Substitutions in a minibinder against a DUF2935 protein

The target was a DUF2935 domain-containing protein from Bacillales.

Target sequence: MLFAYGPYQDLRTLDEMRFWKQQEEEHIDVIKELVKDLEPQFVEALDAWKESFTLVLNRITRDIETYIRMNGKSTPAMHQHVMEMARFSLEQSERFLQFLHQMRTTSKAIKGKPTLLTVIDHIARESEYFIGVLQVLKQ

Starting binder sequence: QLDFLEDVKDAEDFLAAMDRLIFEIPFYGISGDFLKEFLDFFKEILENLKDDPDIKNYLARRLQRHYDHFEFHFRGDDYFRDIRI

Here is the predicted structure of the unmutated complex.
């Protein structure tokens, strides 16, 4: 039910991507704020992740604006573009999950702190949920 | 049912409760009024937690982001209405 929008399915896909990419982008700042002594290599990696999420988020936002100007109607070419963005967004989130796993298992600033571990795990579960949503929508 | 929320004592419990609400309970058929009641109840629990203010601020933002997302998708939105006009 959640993903059955008929002629608006591509707009719904874009909007879902916008929401979750906003959350992933915000989570970069959350991690840096909550983990005070995070190792420099992880801070640098997080900065790169934020830039990558921001670029994707900006593109998704422009695509949504295009759809609104077309009164939510999609063409085959636009549908193909939405599916390509969904594939990229999904793969980006999969790589982000691999990074989160690496960071949480190797960072000494995180390992000794149960609340931080729980926050990182929750951040990962949000990205996992998004990946699951995109897998359904991509089909 | 909100009974699992009565056992929330810290940020870890709070996040587990949020996970259950957001990721495990189907949103289909849940009214906006019912979800607003959940939001208000979570905010009350959050105020009573003894965790670090930075952690509590994070929890408040997550709760609000998920409420906004649900309300957008289940309340109806002008995006979908404009096609007929």

Nothing was measured experimentally; all structures and binding effects were computed.

The first candidate, Ile55→Ala + Arg61→Tyr, was much less likely to bind, by the model, so the starting design remained the template (the best design so far). In the binder's third helix, Ile55 had rested against target Leu34 and Thr115, while Arg61 had formed salt bridges with target Glu26 and Glu33. The candidate could not be placed reliably, but losing both hydrophobic bulk and a complementary charge was a plausible cause.

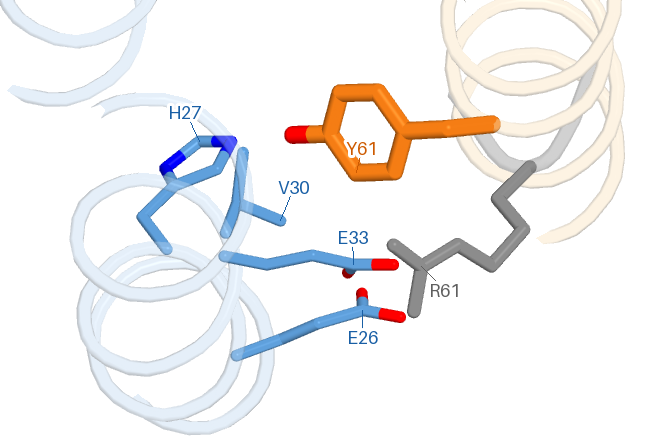
Arg61→Tyr overlaid on the template's pose near target Glu26 and Glu33, with the old side chain gray, the new one orange and target residues blue. Dashes in these pictures mark polar contacts in a single prediction; the text follows the consensus of the predictions, so the two can differ.

Phe23→Met + Asp54→Gln + His73→Thr lowered computed binding and was dropped. Met23 kept target Tyr129 but lost Glu126, and Gln54 exchanged a salt bridge to target Lys36 for contact with Leu34 and a hydrogen bond to the Glu33 backbone. The short Thr73 lost histidine's hydrogen bonds to target Arg12 and Glu16. A new bond from binder Asp77 to target Tyr5 apparently did not compensate.

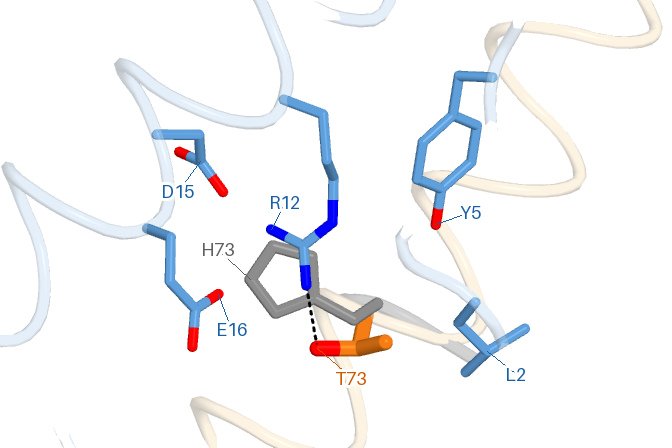
His73→Thr with target Leu2, Arg12 and Glu16.

Arg62→Leu + Arg65→Tyr + Phe74→Leu was predicted to destabilize the complex and was not kept. Both arginines had paired with target Glu26, and Arg62 had also bonded to target Gln23, His27 and Glu126; Phe74 had no regular partner. No dependable pose emerged, though leucine could not have reproduced that polar network.

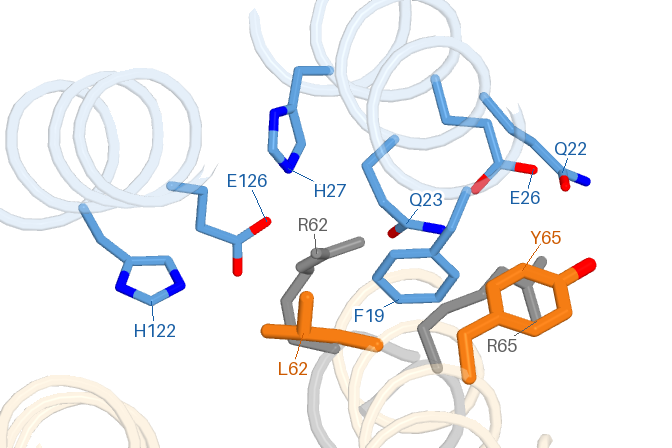
Arg62→Leu + Arg65→Tyr overlaid on the template's pose near target Gln23, Glu26, His27 and Glu126.

Ile55→Val + Arg62→Lys + Phe80→Leu left computed binding about level, and the template stayed. Lys62 lost target Glu26 but preserved the hydrogen bonds to Gln23 and His27 and the salt bridge to Glu126, suggesting that another long cation could do much of arginine's job. Val55 retained target Thr115 without Leu34, and residue 80 moved from target Leu11 to Ile68 and Asn71.

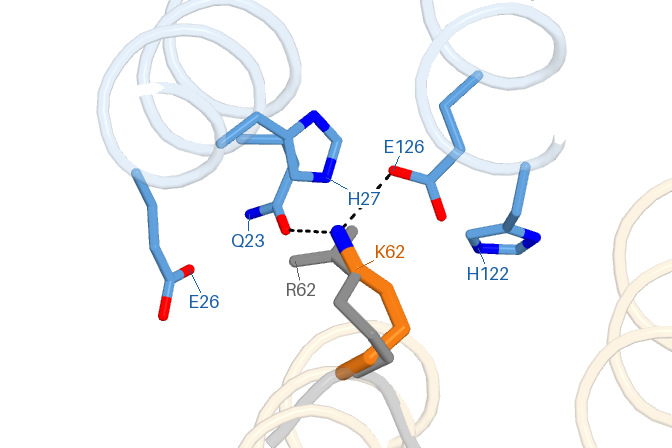
Arg62→Lys among target Gln23, Glu26, His27 and Glu126.

With Phe23→Leu + Arg62→Ala + Arg65→Lys, computed binding went down, and the template was unchanged. The pose was too uncertain to assign contacts. Alanine removed the charged group that had linked position 62 to target Glu26 and Glu126, a likely cost, although losing the Phe23 ring beside target Tyr129 or altering Arg65 near target Glu26 could also have mattered.

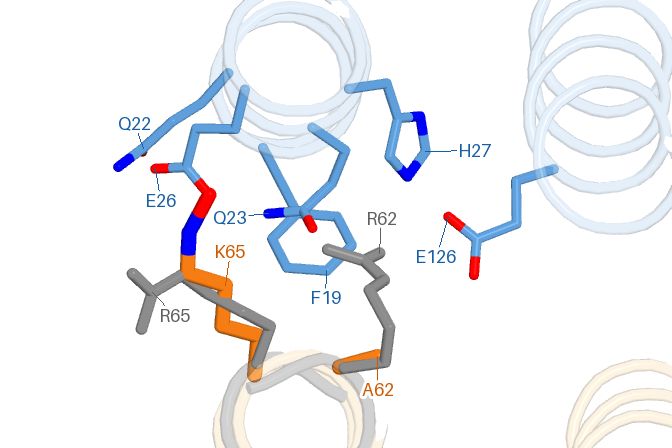
Arg62→Ala + Arg65→Lys overlaid on the template's pose near target Gln23, Glu26 and Glu126.

Arg65→Asp + His66→Leu + His73→Gln was predicted to stabilize the complex and became the template. Leu66 stayed against target Trp20 without histidine's hydrogen bond to Glu126, Gln73 kept the bond to target Glu16 but not Arg12, and binder Phe70 gained contact with target Tyr129. The charge changes did not explain the gain: Asp65 now sat near the like-charged target Glu26, and binder Arg61 and Arg62 lost salt bridges. Better nonpolar packing may have outweighed these costs, but no substitution was tested alone.

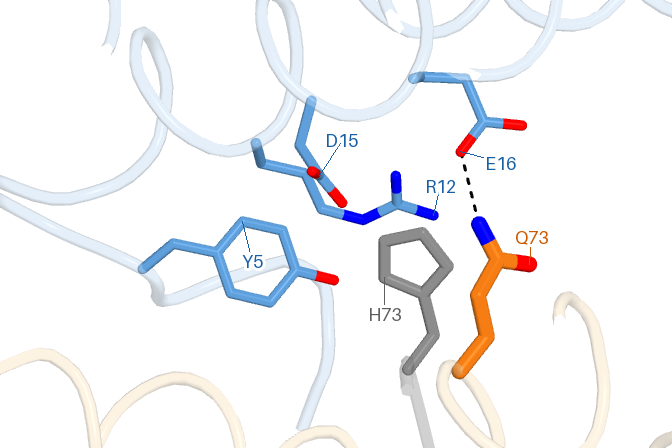
His73→Gln beside target Arg12 and Glu16.

Computed binding rose with Ala16→Asn + Phe80→Ala, and both were carried forward. Asn16 only grazed target Thr118, where alanine had made no lasting contact. Phe80 had lain against target Tyr8 and Arg12 in this template, and alanine kept just Tyr8. The large ring thus seemed dispensable, but the contacts gave no clear reason for the improvement.

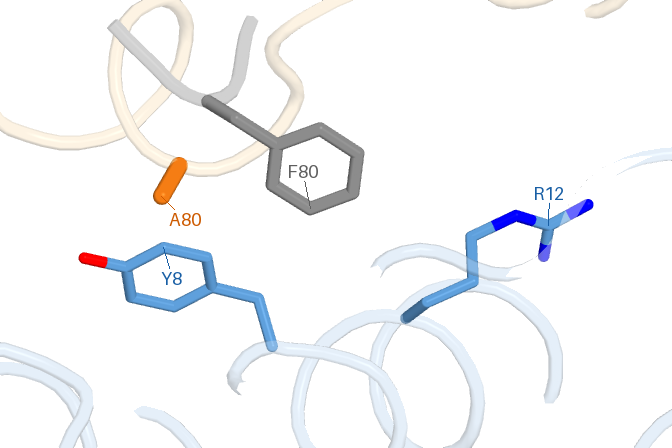
Phe80→Ala beside target Tyr8 and Arg12.

Glu12→Trp + Phe27→Ile sharply reduced computed binding and was discarded. Glu12, in the binder's first helix, had fitted against target Pro114, Thr115 and Thr118 and hydrogen-bonded to the Thr115 backbone. Tryptophan held none of these contacts, and binder Leu15 and Tyr58 lost target Val119. Ile27 also lacked a partner, but Phe27 had only brushed target Tyr129, so position 12 seemed the likelier cause.

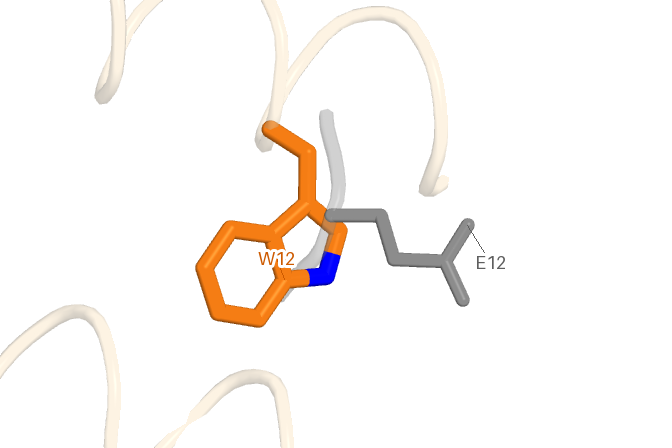
Glu12→Trp with the old binder overlaid on the new pose and no target residue near enough to draw.

By the model, Leu66→Ala + Tyr79→His was far less likely to bind, and the template stood. Leu66 had covered target Trp20, while Tyr79, in the fourth helix, had touched target Tyr5 and Arg12 and hydrogen-bonded to Asp15. Smaller side chains may have left both patches underfilled, though there was no trustworthy pose to confirm it.

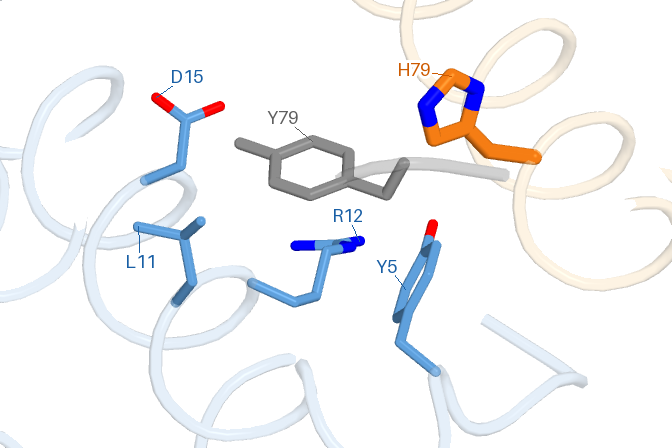
Tyr79→His overlaid on the template's pose near target Tyr5, Arg12 and Asp15.

Val8→Ile + Tyr28→Asn raised computed binding and gave a new template. Position 8, in a binder loop, had no persistent target contact before or after, and Asn28 gave up the tyrosine's contact with target Leu2. The interface did not account for this result; an effect on the binder's own fold was possible.

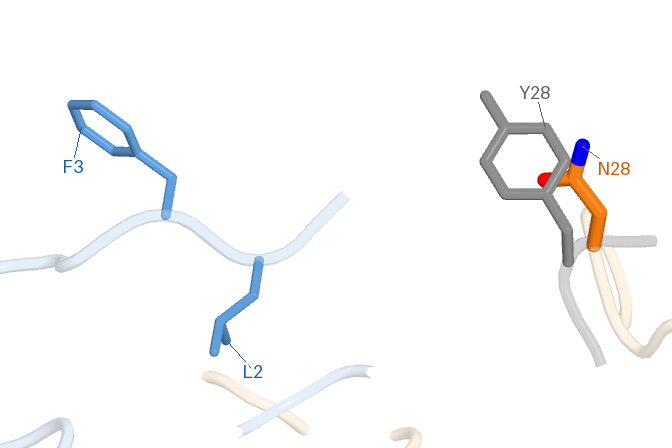
Tyr28→Asn near target Leu2 and Phe3.

Arg20→Asp + Leu66→His was predicted to destabilize the complex strongly and was set aside. Neither residue at position 20 engaged the target. His66 kept target Trp20 and added Phe19 and a hydrogen bond to Glu126. However, the binder shifted: its Ile30 and Ser31 reached target Tyr129, while its Glu12 left target Pro114 and Thr115. The new contacts apparently could not replace that anchor.

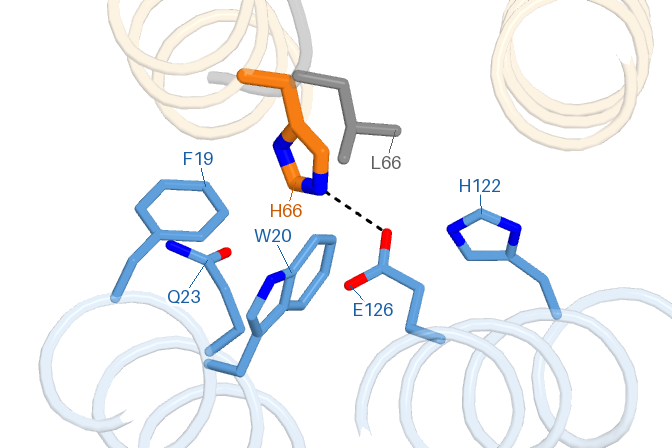
Leu66→His with target Phe19, Trp20 and Glu126.

Asp54→Lys + Leu66→His + Ile83→Phe sent computed binding far down, leaving the template in place. Lys54 lay against target Glu33, whereas aspartate had skimmed Leu34, and Phe83 extended from target Leu11 to Asp15 and Ile68. His66 again bonded to target Glu126, but binder Tyr58, Arg62 and His69 lost packing against target Leu34, His27 and Trp20, respectively. Together with the previous candidate, this suggested that leucine suited position 66 better than a polar ring.

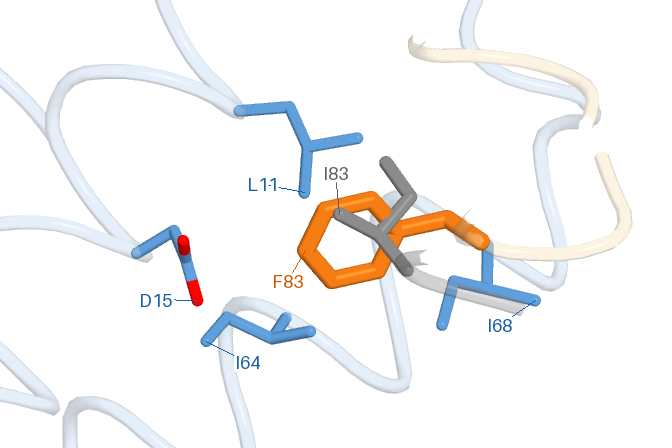
Ile83→Phe with target Leu11, Asp15, Ile64 and Ile68.

Pro26→Phe + Ala80→Gln + Ile83→Phe was less likely to bind, by the model, and was not adopted. Unlike proline, Phe26 reached target Phe3, Tyr129, Gly132 and Val133. Gln80 added a hydrogen bond to target Tyr8, and Phe83 spread beyond target Leu11 to Asp15, Ile64 and Ile68. Binder Phe23 lost target Glu126, but the mostly richer contacts left the decline unexplained.

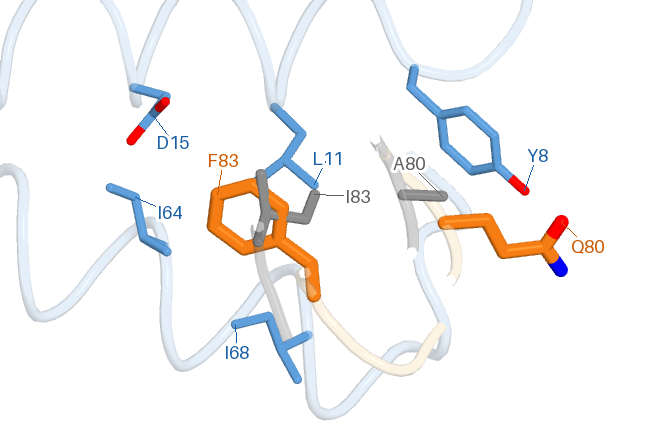
Ala80→Gln + Ile83→Phe near target Tyr8, Leu11, Asp15 and Ile68.

Ile22→Leu + Pro26→Phe + Ile83→Phe was more likely to bind, by the model, and became the template. Phe26 again covered the largely nonpolar patch around target Tyr129, and Phe83 met target Leu11 and Asp15. Position 22, previously unengaged, took over target Glu126 and Tyr129 from binder Phe23, and binder Arg62 regained its hydrogen bond to target His27. Since the previous candidate shared both phenylalanines, the difference lay in adding Leu22, keeping Ala80, or both.

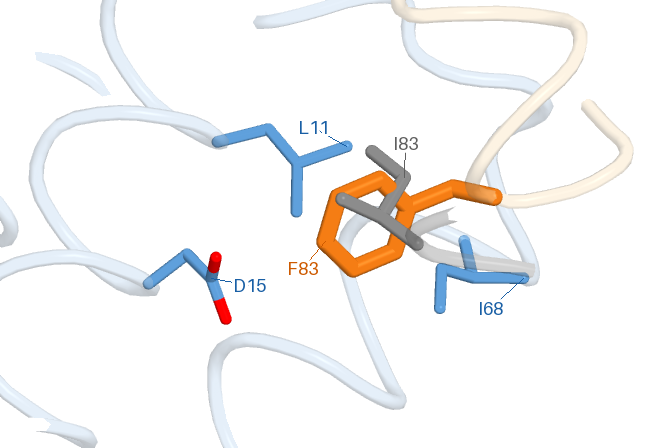
Ile83→Phe beside target Leu11, Asp15 and Ile68.

Computed binding fell steeply with Glu12→Leu + His69→Gly + Tyr79→Lys, which was dropped. Its placement was unresolved, but each substitution removed something plausibly useful: the Glu12 hydrogen bonds to target Thr115, the His69 ring against target Phe19 and Trp20, and the Tyr79 ring against target Tyr8, Leu11 and Arg12. Glycine may also have weakened the third helix.

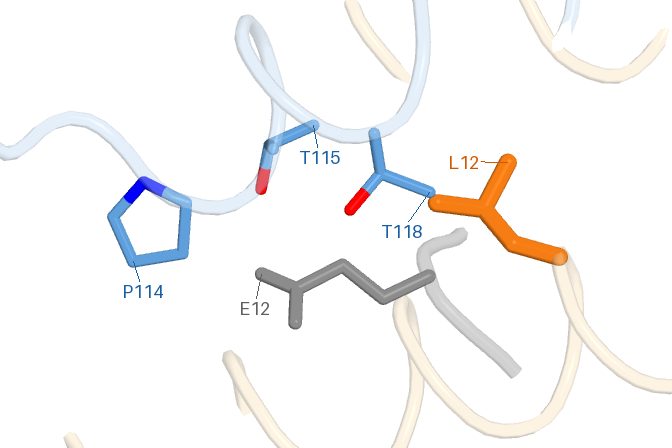
Glu12→Leu overlaid on the template's pose near target Pro114, Thr115 and Thr118.

Phe14→Leu + Asp19→Gly was predicted to destabilize the complex and was not retained. Position 14 stayed out of the interface. Asp19 had hydrogen-bonded to target His122 and rested against Arg125, both of which glycine scarcely reached. Losing a carboxylate beside these residues was a likely cost, and binder Tyr58 also came away from target Leu34 and Val119.

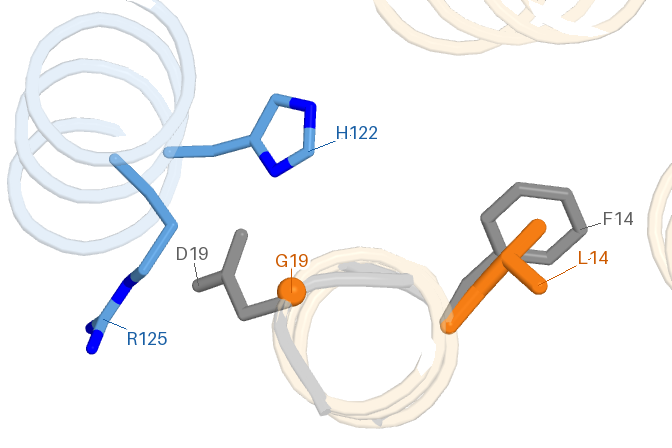
Phe14→Leu + Asp19→Gly with target His122 and Arg125.

For Ala11→Pro + Ile55→Leu + Phe72→Gly, computed binding went down, and the template held. Leu55 only brushed target Leu34, Thr115 and Val119, where isoleucine had sat firmly against the first two. Positions 11 and 72 lost faint contacts with target Thr115 and Asp15, respectively. Looser packing may have contributed, as may placing proline and glycine, both poor helix formers, within helices.

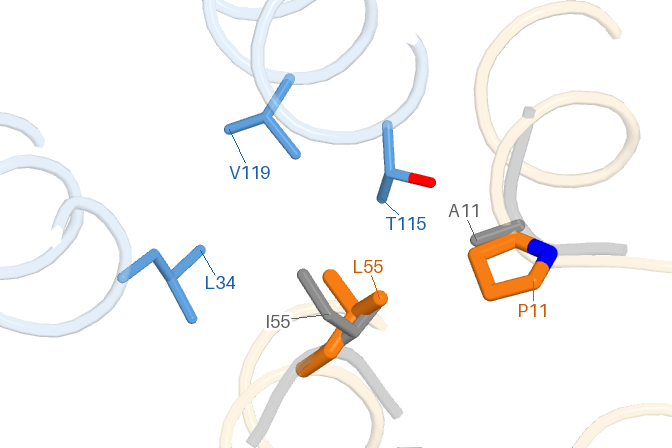
Ala11→Pro + Ile55→Leu near target Leu34, Thr115 and Val119.

The best design overall carried Val8→Ile + Ala16→Asn + Ile22→Leu + Pro26→Phe + Tyr28→Asn + Arg65→Asp + His66→Leu + His73→Gln + Phe80→Ala + Ile83→Phe. By the model, it was far more likely to bind than the starting design, and its interface was predicted with confidence.

Final binder sequence: QLDFLEDIKDAEDFLNAMDRLLFEIFFNGISGDFLKEFLDFFKEILENLKDDPDIKNYLARRLQDLYDHFEFQFRGDDYARDFRI

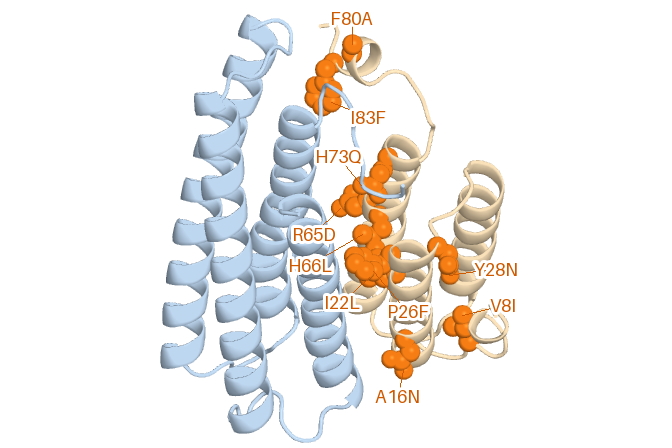
The whole final complex, with the target pale blue, the binder pale orange and side chains that differ from the start as orange spheres.

The predictions favored nonpolar packing supported by a few polar anchors, although individual preferences were inferred from grouped substitutions. On the binder's first helix, that meant hydrogen-bonding carboxylates at 12 and 19, facing target Thr115 and His122, with Leu15 between them and hydrophobic Leu22 and Phe26 around target Tyr129. On the third, it meant Ile55 and Tyr58 against target Leu34, Arg61 beside target Glu26, a long cation at 62 reaching target Gln23, His27 and Glu126, Leu66 and a ring at 69 over target Phe19 and Trp20, and a hydrogen-bond donor at 73 for target Glu16. On the fourth, Tyr79 and Phe83 covered target Leu11, and alanine sufficed at 80. The predictions disfavored candidates with hydrophobic residues at 12, uncharged residues at 62, alanine or histidine at 66, replacements for Tyr79, or new glycines and prolines in helices, and extra contacts alone did not ensure better computed binding.